# Mutating an antibody Fv against a Lachnospiraceae CRM domain protein

An aspartate in the loop between a helix and a strand was the most distinctive residue of this site, a negative charge approached by both antibody chains. It belonged to the target, a CRM domain-containing protein from Lachnospiraceae.

Target sequence: MKSYIADSKMRARIRSAAQSIDPVLSIGKNALTPEFTHSVEEYMEKHEIMKINVLKNCDEDLRELGNTIAERSNTELVQIIGRKIVLYKPAKEEKNRAF

Starting Fv: VH: QVQLVQSGAEVKKPGSSVKVSCKASGYTDDNLIANWVRQAPGQGLEYLGIIFLILNRLNYNEKFKGRVTITADKSTSTAYMELSSLRSEDTAVYYCARKVPNYDEDGAGFAVWGQGTMVTVSS VL: DVVMTQSPLSLPVTLGQPASISCRSSQSLSKEYVTALLYWFQQRPGQSPRRLIYMVSERDSGVPDRFSGSGSGTDFTLKISRVEAEDVGVYYCMQARHSPPTFGQGTKLEIK

This is the structural model for those sequences.
Amino acid sequence: MKSYIADSKMRARIRSAAQSIDPVLSIGKNALTPEFTHSVEEYMEKHEIMKINVLKNCDEDLRELGNTIAERSNTELVQIIGRKIVLYKPAKEEKNRAF
Amino acid sequence: QVQLVQSGAEVKKPGSSVKVSCKASGYTDDNLIANWVRQAPGQGLEYLGIIFLILNRLNYNEKFKGRVTITADKSTSTAYMELSSLRSEDTAVYYCARKVPNYDEDGAGFAVWGQGTMVTVSS
Amino acid sequence: DVVMTQSPLSLPVTLGQPASISCRSSQSLSKEYVTALLYWFQQRPGQSPRRLIYMVSERDSGVPDRFSGSGSGTDFTLKISRVEAEDVGVYYCMQARHSPPTFGQGTKLEIK
């Protein structure tokens, strides 16, 4: 699997945009399921970045959780800020890519 | 600290257009975003639309069907909202609002609001 | 559009007493995994709206802890544990789960 993010300048642009988006999904205790993964995949078909809110009842290591979500959804973990996970996946057509 | 400064009050005739500006200061990256909301006298808040420049996102409330145009100028960190074919019921205070970019957990939209721009439509 | 219904629309309160504002949505804002994008704003007389609460219960930085939000599904509540004179104004809930974002009618809080 190869990184979708070409360099540190691109990563910085993605992080900057991610600061201004709302978390659209939330994940709680024991909620990393195929259904959750499918919800991530569906959202990322229409959007290049997403933010996931990790509920306080989730005691998973956030780095491990973020990496697992990214692997299962074929996305890239961009960053973890507090209890938020940021994912990236480029639009299929290059002309539609913001990054 | 991000501040949103809007253009001044305007008095307009029915059938004309108005263009309100919203300049962001204290924040200087590519991340220009503006939500637009209005408030008619004695009434509540009504959403108009959003521009999120870096994501190429531009969405309008269908209620305004072709009368609202939202634009942005990245070089001046300024967003604009233009409302055409003005009617007396468009008399309102128009606000811009956005999320504050930060690394904290307080991040959701509508965190910072401009001071508002009164638009009065009268004959 | 999702209709947000607030009650009461007028709320006279004695200083130091609690206040409670209800907000009901015409569609559920709770769905498995979907973040409940429910906000509360305060608009003091002559001022722009100020965000108080986001994501149902998360208090904004600088908002006193006497403000709290709760709820799920279609029913949401803003509580003020001890009303102060500076709390006078109109309070709005807003949902951003469904497009377009929509606001409640507002609740005018006044000191008796």

All structures and binding changes described here were computed predictions, with no experimental observation behind them. Antibody residues are marked HC or LC for the heavy or light chain, and unmarked residues are the target's. Numbering runs sequentially along each chain, without an antibody scheme.

In the starting model, that aspartate, Asp22, hydrogen-bonded to LC Tyr39 and the backbone of HC Gly109. On one side, CDR-H2 covered a hydrophobic patch formed by Ala17, Ile21, Ile49 and Phe99. On the other, CDR-L1 ran along Val24, Leu25 and Ser26. Each variant was made from and compared with the baseline, the best design up to that point.

## HC N31I

Isoleucine at this CDR-H1 position was expected to make little difference to binding. HC Asn31 had hydrogen-bonded to the backbone of Ser16 in the target helix, and isoleucine rested against the same serine. Trading a polar contact for a nonpolar one seemed to come out even, and the asparagine stayed.

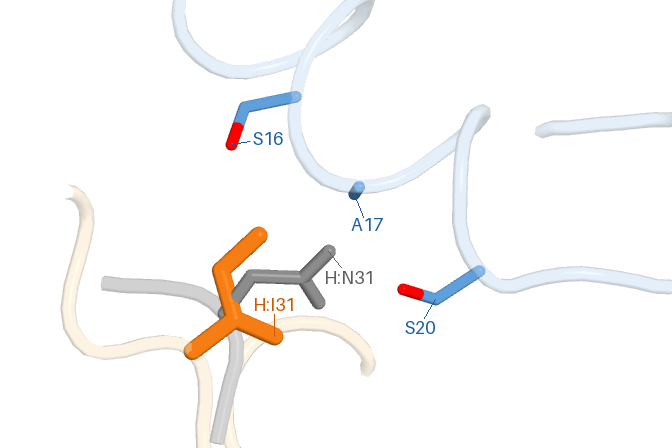
HC N31I, with the old side chain in gray, the new one in orange, and target Ser16, Ala17 and Ser20 in blue. Each close-up shows one of several predicted models, with close polar atoms joined by dashes; the text follows the consensus of the predictions, so the two can differ.

## LC T35P

This CDR-L1 mutation was expected to hurt and was dropped. LC Thr35 had paired its backbone with that of Val24, and hydrogen-bonded to the main chain of Pro23, Leu25 and Ser26 and to the Ser26 side chain. Proline still lay against Pro23, Val24 and Leu25, but it has neither a hydroxyl nor a backbone NH. Losing that network along the strand probably explained the cost.

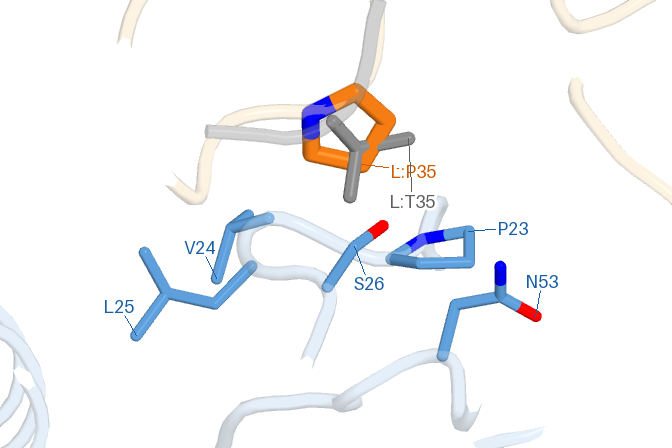
LC T35P beside the target segment from Pro23 to Ser26.

## HC I54F

A phenylalanine here was expected to hurt badly, so the baseline stood. HC Ile54, in CDR-H2, had fitted against Ala17 and Phe99. The variant could not be placed reliably on the target, leaving no new contacts to interpret. A rigid ring may simply have been the wrong shape for the space.

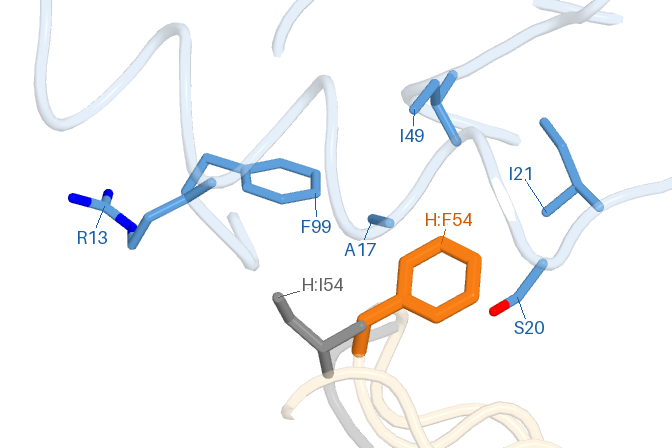
HC I54F with target Arg13, Ala17, Ile21 and Phe99.

## HC L55T

Threonine at the next position was also expected to hurt severely and was not kept. HC Leu55 had reached Ile49 and Phe99, whereas the variant gave no trustworthy model of the complex. Being shorter and partly polar, threonine would plausibly cover those hydrophobic side chains poorly.

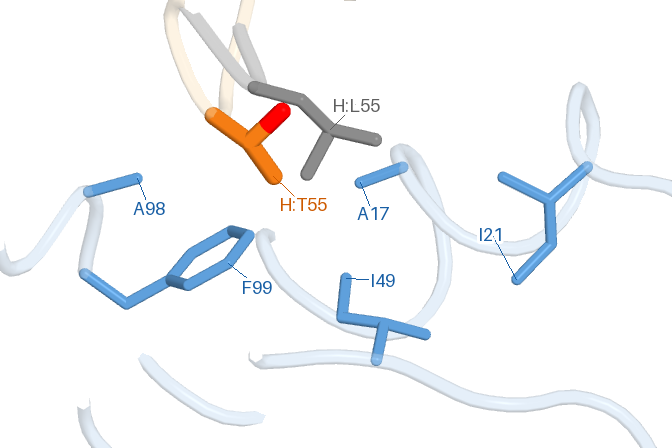
HC L55T near target Ile49, Ala98 and Phe99.

## HC E105Y

Putting tyrosine at this CDR-H3 position was expected neither to help nor to hurt. HC Glu105 had leaned on Gly82 and Arg83 and hydrogen-bonded to the Arg83 backbone, while tyrosine only grazed Ile81 and Lys84. The glutamate was retained, though its contacts apparently contributed little, perhaps because water could satisfy the same groups.

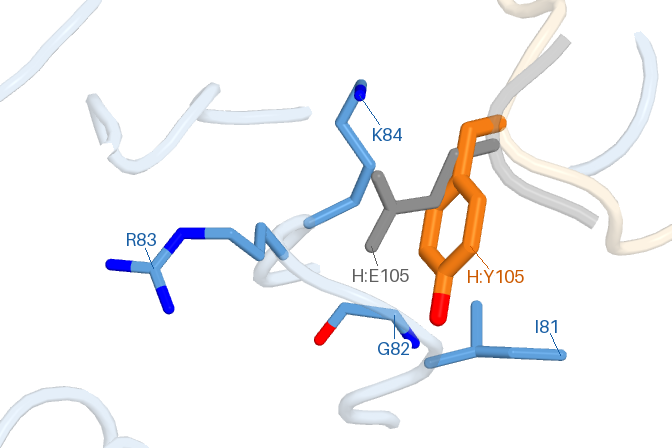
HC E105Y alongside target Ile81, Gly82, Arg83 and Lys84.

## HC K99P

Proline at the base of CDR-H3 was expected to help, and this variant became the baseline. Like HC Lys99 before it, the proline sat against Ser20. Elsewhere, HC Ile54 picked up Arg13 and HC Asn56 reached Ala98, while HC Pro101 let go of Gln19. With the local contact unchanged, the benefit may have come from stiffening the loop or from removing a charge that had no acidic partner on the target.

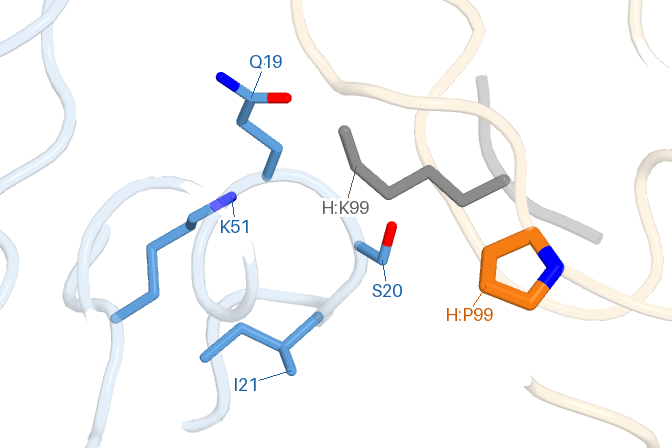
HC K99P with target Gln19, Ser20, Ile21 and Lys51.

## LC L37M

No real change was expected from methionine in CDR-L1, and it was not adopted. LC Leu37 had touched Asp22, whereas methionine settled on Val24. HC Gly109 regained a backbone hydrogen bond to Asp22 that had lapsed in the baseline, but HC Ile54 lost Arg13 and LC Thr35 lost its bond to Pro23. These shifts appeared to cancel.

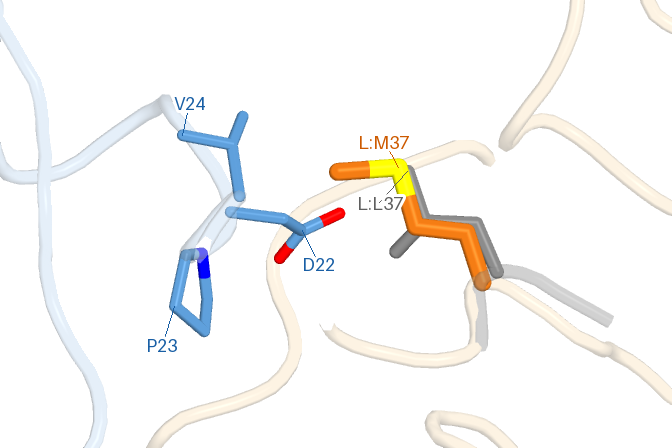
LC L37M next to target Asp22, Pro23 and Val24.

## HC F52H

Exchanging this CDR-H2 ring for histidine was expected to hurt. HC Phe52 had covered Ser20 and Ile21, and histidine replaced that packing with a hydrogen bond to Ser20. HC Ile54 and HC Asn56 also lost Arg13 and Ala98, although HC Asp106 gained a backbone bond to Lys51 and LC Met55 reached Asn53. Nonpolar cover was probably worth more here than the new polar contact, and phenylalanine remained.

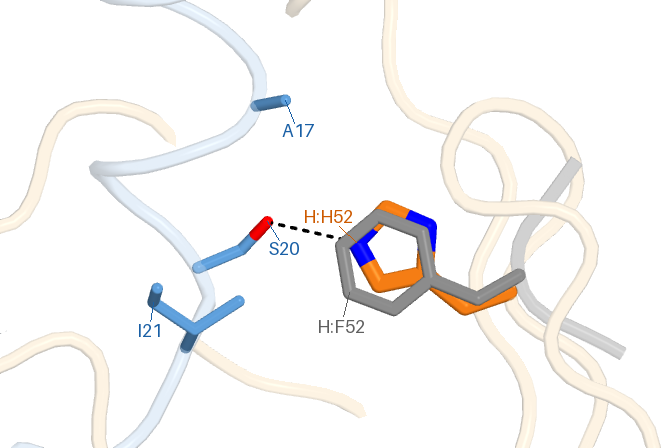
HC F52H facing target Ala17, Ser20 and Ile21.

## HC I54W

The tryptophan mutation was expected to hurt and was set aside. In this baseline HC Ile54 contacted Arg13, Ala17 and Phe99, of which tryptophan kept only Arg13. New packing of LC Thr35 on Leu25 and LC Met55 on Asn53 did not compensate. Together with HC I54F, this suggested that the space between Ala17 and Phe99 suited a compact aliphatic group better than an aromatic one.

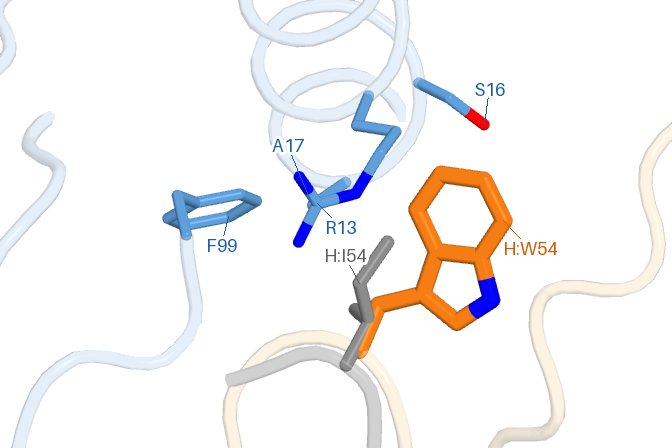
HC I54W with target Arg13, Ser16, Ala17 and Phe99.

## HC G109I

Adding a side chain at this point in CDR-H3 was expected to help, and the mutation joined HC K99P in the baseline. HC Gly109 had been only in glancing contact with Asp22. Isoleucine both packed against the aspartate and hydrogen-bonded to it through the backbone. Nearby, LC Leu37 came off Asp22, and LC Thr35 exchanged its Pro23 contacts for a bond to the Val24 backbone. A β-branched residue is much less flexible than glycine, so it may have steadied the bond to Asp22 while sheltering it from water.

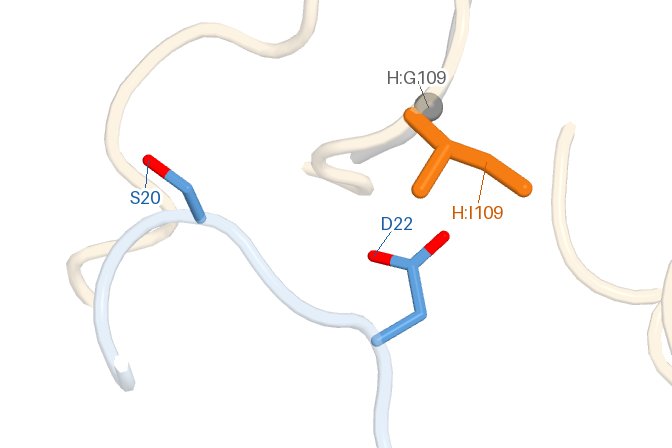
HC G109I beside target Ser20 and Asp22.

## HC N31Q

Lengthening the amide was expected to leave binding about where it was. By now HC Asn31 merely brushed Ser16, Ala17 and Ser20, and glutamine hydrogen-bonded to both the backbone and side chain of Ser16. As with isoleucine earlier, a different hold on Ser16 seemed to matter little, and the baseline was unchanged.

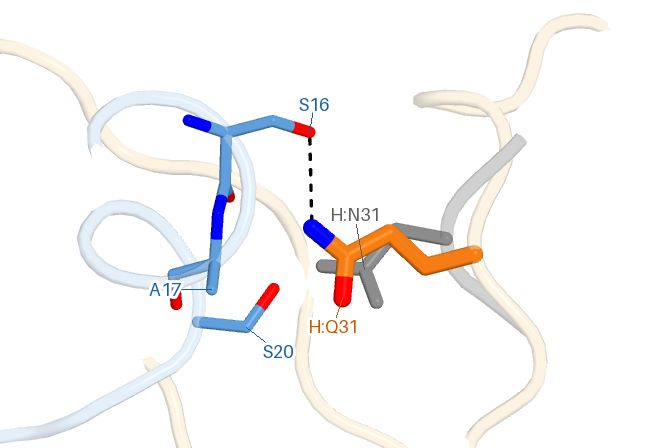
HC N31Q near target Ser16, Ala17 and Ser20.

## HC P99H

Replacing the proline with histidine was expected to hurt, so proline stayed. HC Pro99 had rested on Ser20, whereas histidine hydrogen-bonded to that residue's backbone. Both lysine and histidine had now fared worse than proline, which pointed to its compact nonpolar ring or its backbone restraint as the useful feature.

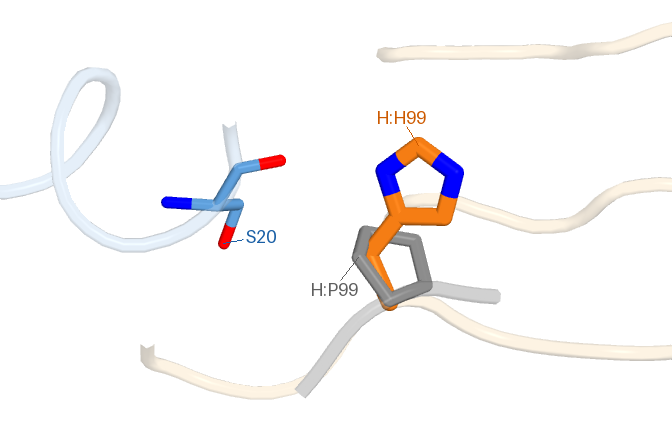
HC P99H and target Ser20.

## HC N56R

Arginine at this CDR-H2 position was expected to be neutral. It preserved the contact HC Asn56 had made with Ala98 and added a hydrogen bond to the Arg97 backbone in the target's tail. The cost of ordering a long side chain may have offset that bond, and the mutation was not carried forward.

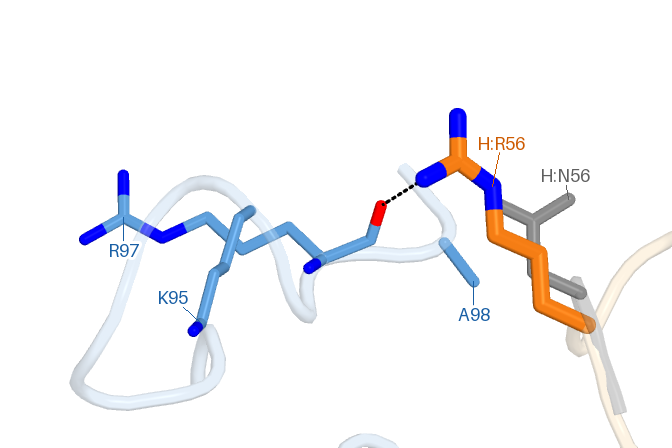
HC N56R by target Lys95, Arg97 and Ala98.

## HC L55G

Removing this side chain was expected to hurt a great deal. HC Leu55 had bridged Ala17, Ile49 and Phe99, but glycine scarcely reached Ala98 and Phe99, and HC Phe52 lost its packing on Ser20 and Ile21 as well. Taken with the threonine result, this implied that leucine's hydrophobic bulk filled the patch and helped seat the rest of CDR-H2. The baseline kept its leucine.

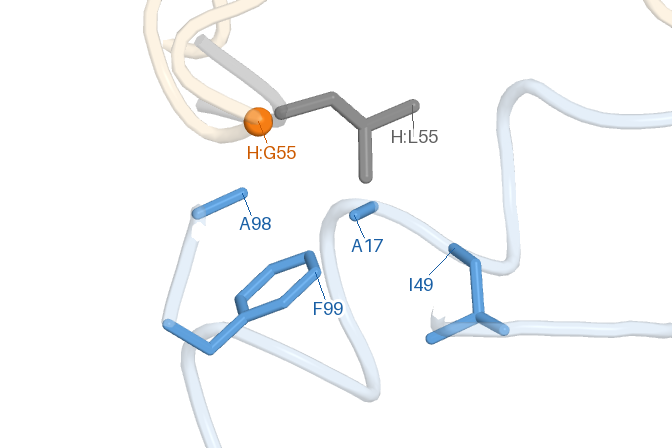
HC L55G with target Ala17, Ile49, Ala98 and Phe99.

## HC I33V

Trimming this CDR-H1 residue to valine was expected to help, and the variant became the baseline. HC Ile33 and its replacement both only skimmed Ser20. LC Thr35 gained packing on Leu25, while contacts lapsed between HC Ile54 and Arg13, HC Leu55 and Ala17, and HC Asn56 and Ala98. These changes did not explain the improvement.

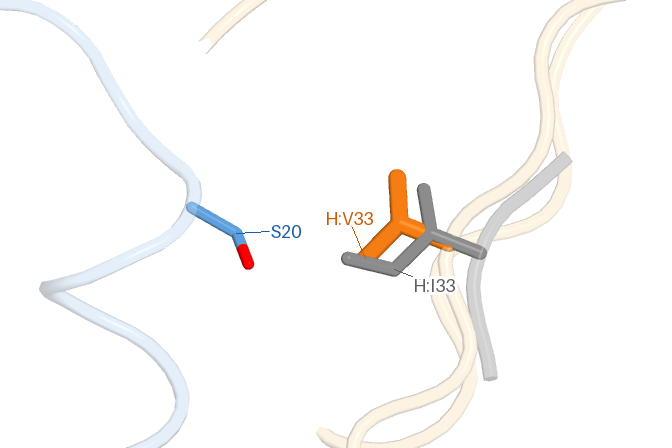
HC I33V near target Ser20.

## LC Y39K

Lysine in place of this CDR-L1 tyrosine was expected to have little net effect. The hydrogen bond from LC Tyr39 to Asp22 became a salt bridge. HC Asp30 also paired with Arg13, LC Thr35 bonded to the Pro23 backbone, and HC Asn31 switched a hydrogen bond from Ser20 to Ser16. However, HC Ala108 lost its packing on Ser20 and its backbone bond to Asp22. Those losses, and the cost of stripping water from lysine, may have absorbed any gain. Tyrosine was retained.

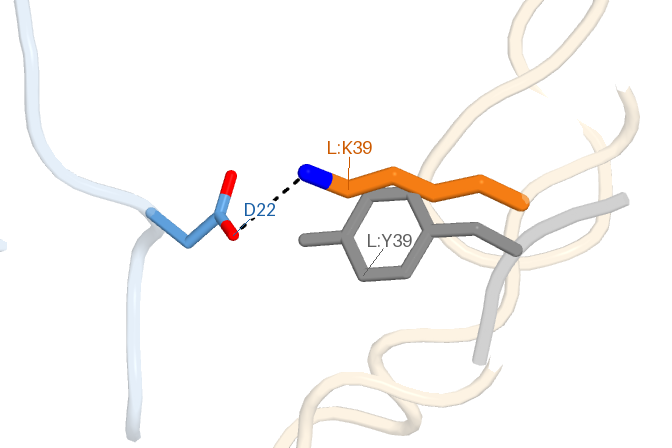
LC Y39K facing target Asp22.

## HC Y103D

This CDR-H3 mutation was not expected to help or hurt appreciably, and it was left out. HC Tyr103 had lain against Gln19, and aspartate hydrogen-bonded to it instead. Glutamine offers both a surface to pack on and a polar amide, which may be why such different partners served about equally.

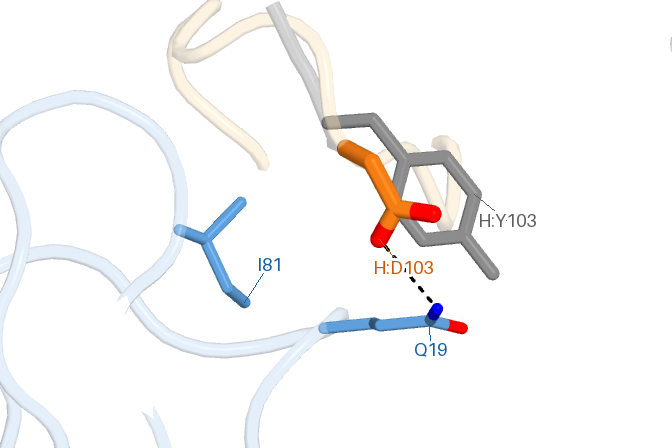
HC Y103D with target Gln19 and Ile81.

## HC I33V/K99P/G109I

The best design combined HC I33V/K99P/G109I with the unchanged light chain. It was predicted to bind far better than the starting Fv, and its interface was modelled with confidence.

Final Fv: VH: QVQLVQSGAEVKKPGSSVKVSCKASGYTDDNLVANWVRQAPGQGLEYLGIIFLILNRLNYNEKFKGRVTITADKSTSTAYMELSSLRSEDTAVYYCARPVPNYDEDGAIFAVWGQGTMVTVSS VL: DVVMTQSPLSLPVTLGQPASISCRSSQSLSKEYVTALLYWFQQRPGQSPRRLIYMVSERDSGVPDRFSGSGSGTDFTLKISRVEAEDVGVYYCMQARHSPPTFGQGTKLEIK

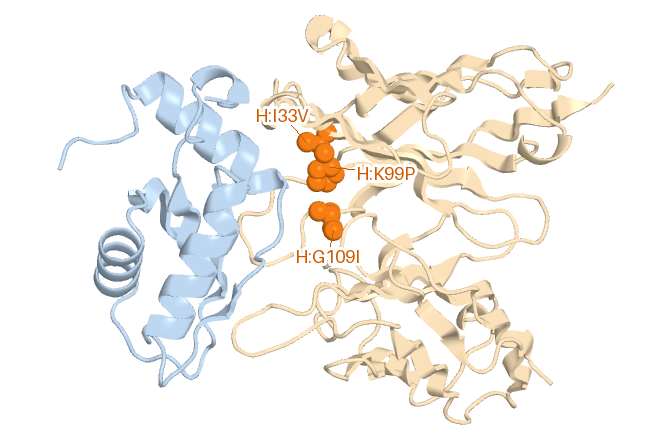
The whole final complex, with the target in pale blue, the Fv in pale orange and the HC I33V/K99P/G109I side chains as orange spheres.

## What the predictions favored

Over Ala17, Ile21, Ile49 and Phe99, the predictions favored hydrophobic side chains of particular shapes: a nonpolar ring at HC Phe52, a compact branched group at HC Ile54, and the reach of HC Leu55. The choices to avoid were histidine at the first, aromatics at the second, and short or polar residues at the third.

Around Ser20 and Asp22, they favored nonpolar, conformationally restricted residues in CDR-H3, namely HC Pro99 and HC Ile109, along with the smaller HC Val33 in CDR-H1. Asp22 was served by hydrogen bonds from LC Tyr39 and the backbones of HC Ala108 and HC Ile109, and a salt bridge offered no predicted advantage.

From Val24 to Ser26, the target appeared to want the hydroxyl and backbone pairing of LC Thr35, making proline a residue to avoid there. LC Tyr33 also paired with Ser26 and lay against Glu35 and Phe36, though no variant tested it. Changing the contacts to Ser16, Gln19, Arg83 or Arg97 made little difference. Overall, the predictions favored close nonpolar fit and intact backbone hydrogen bonding over additional polar side-chain contacts.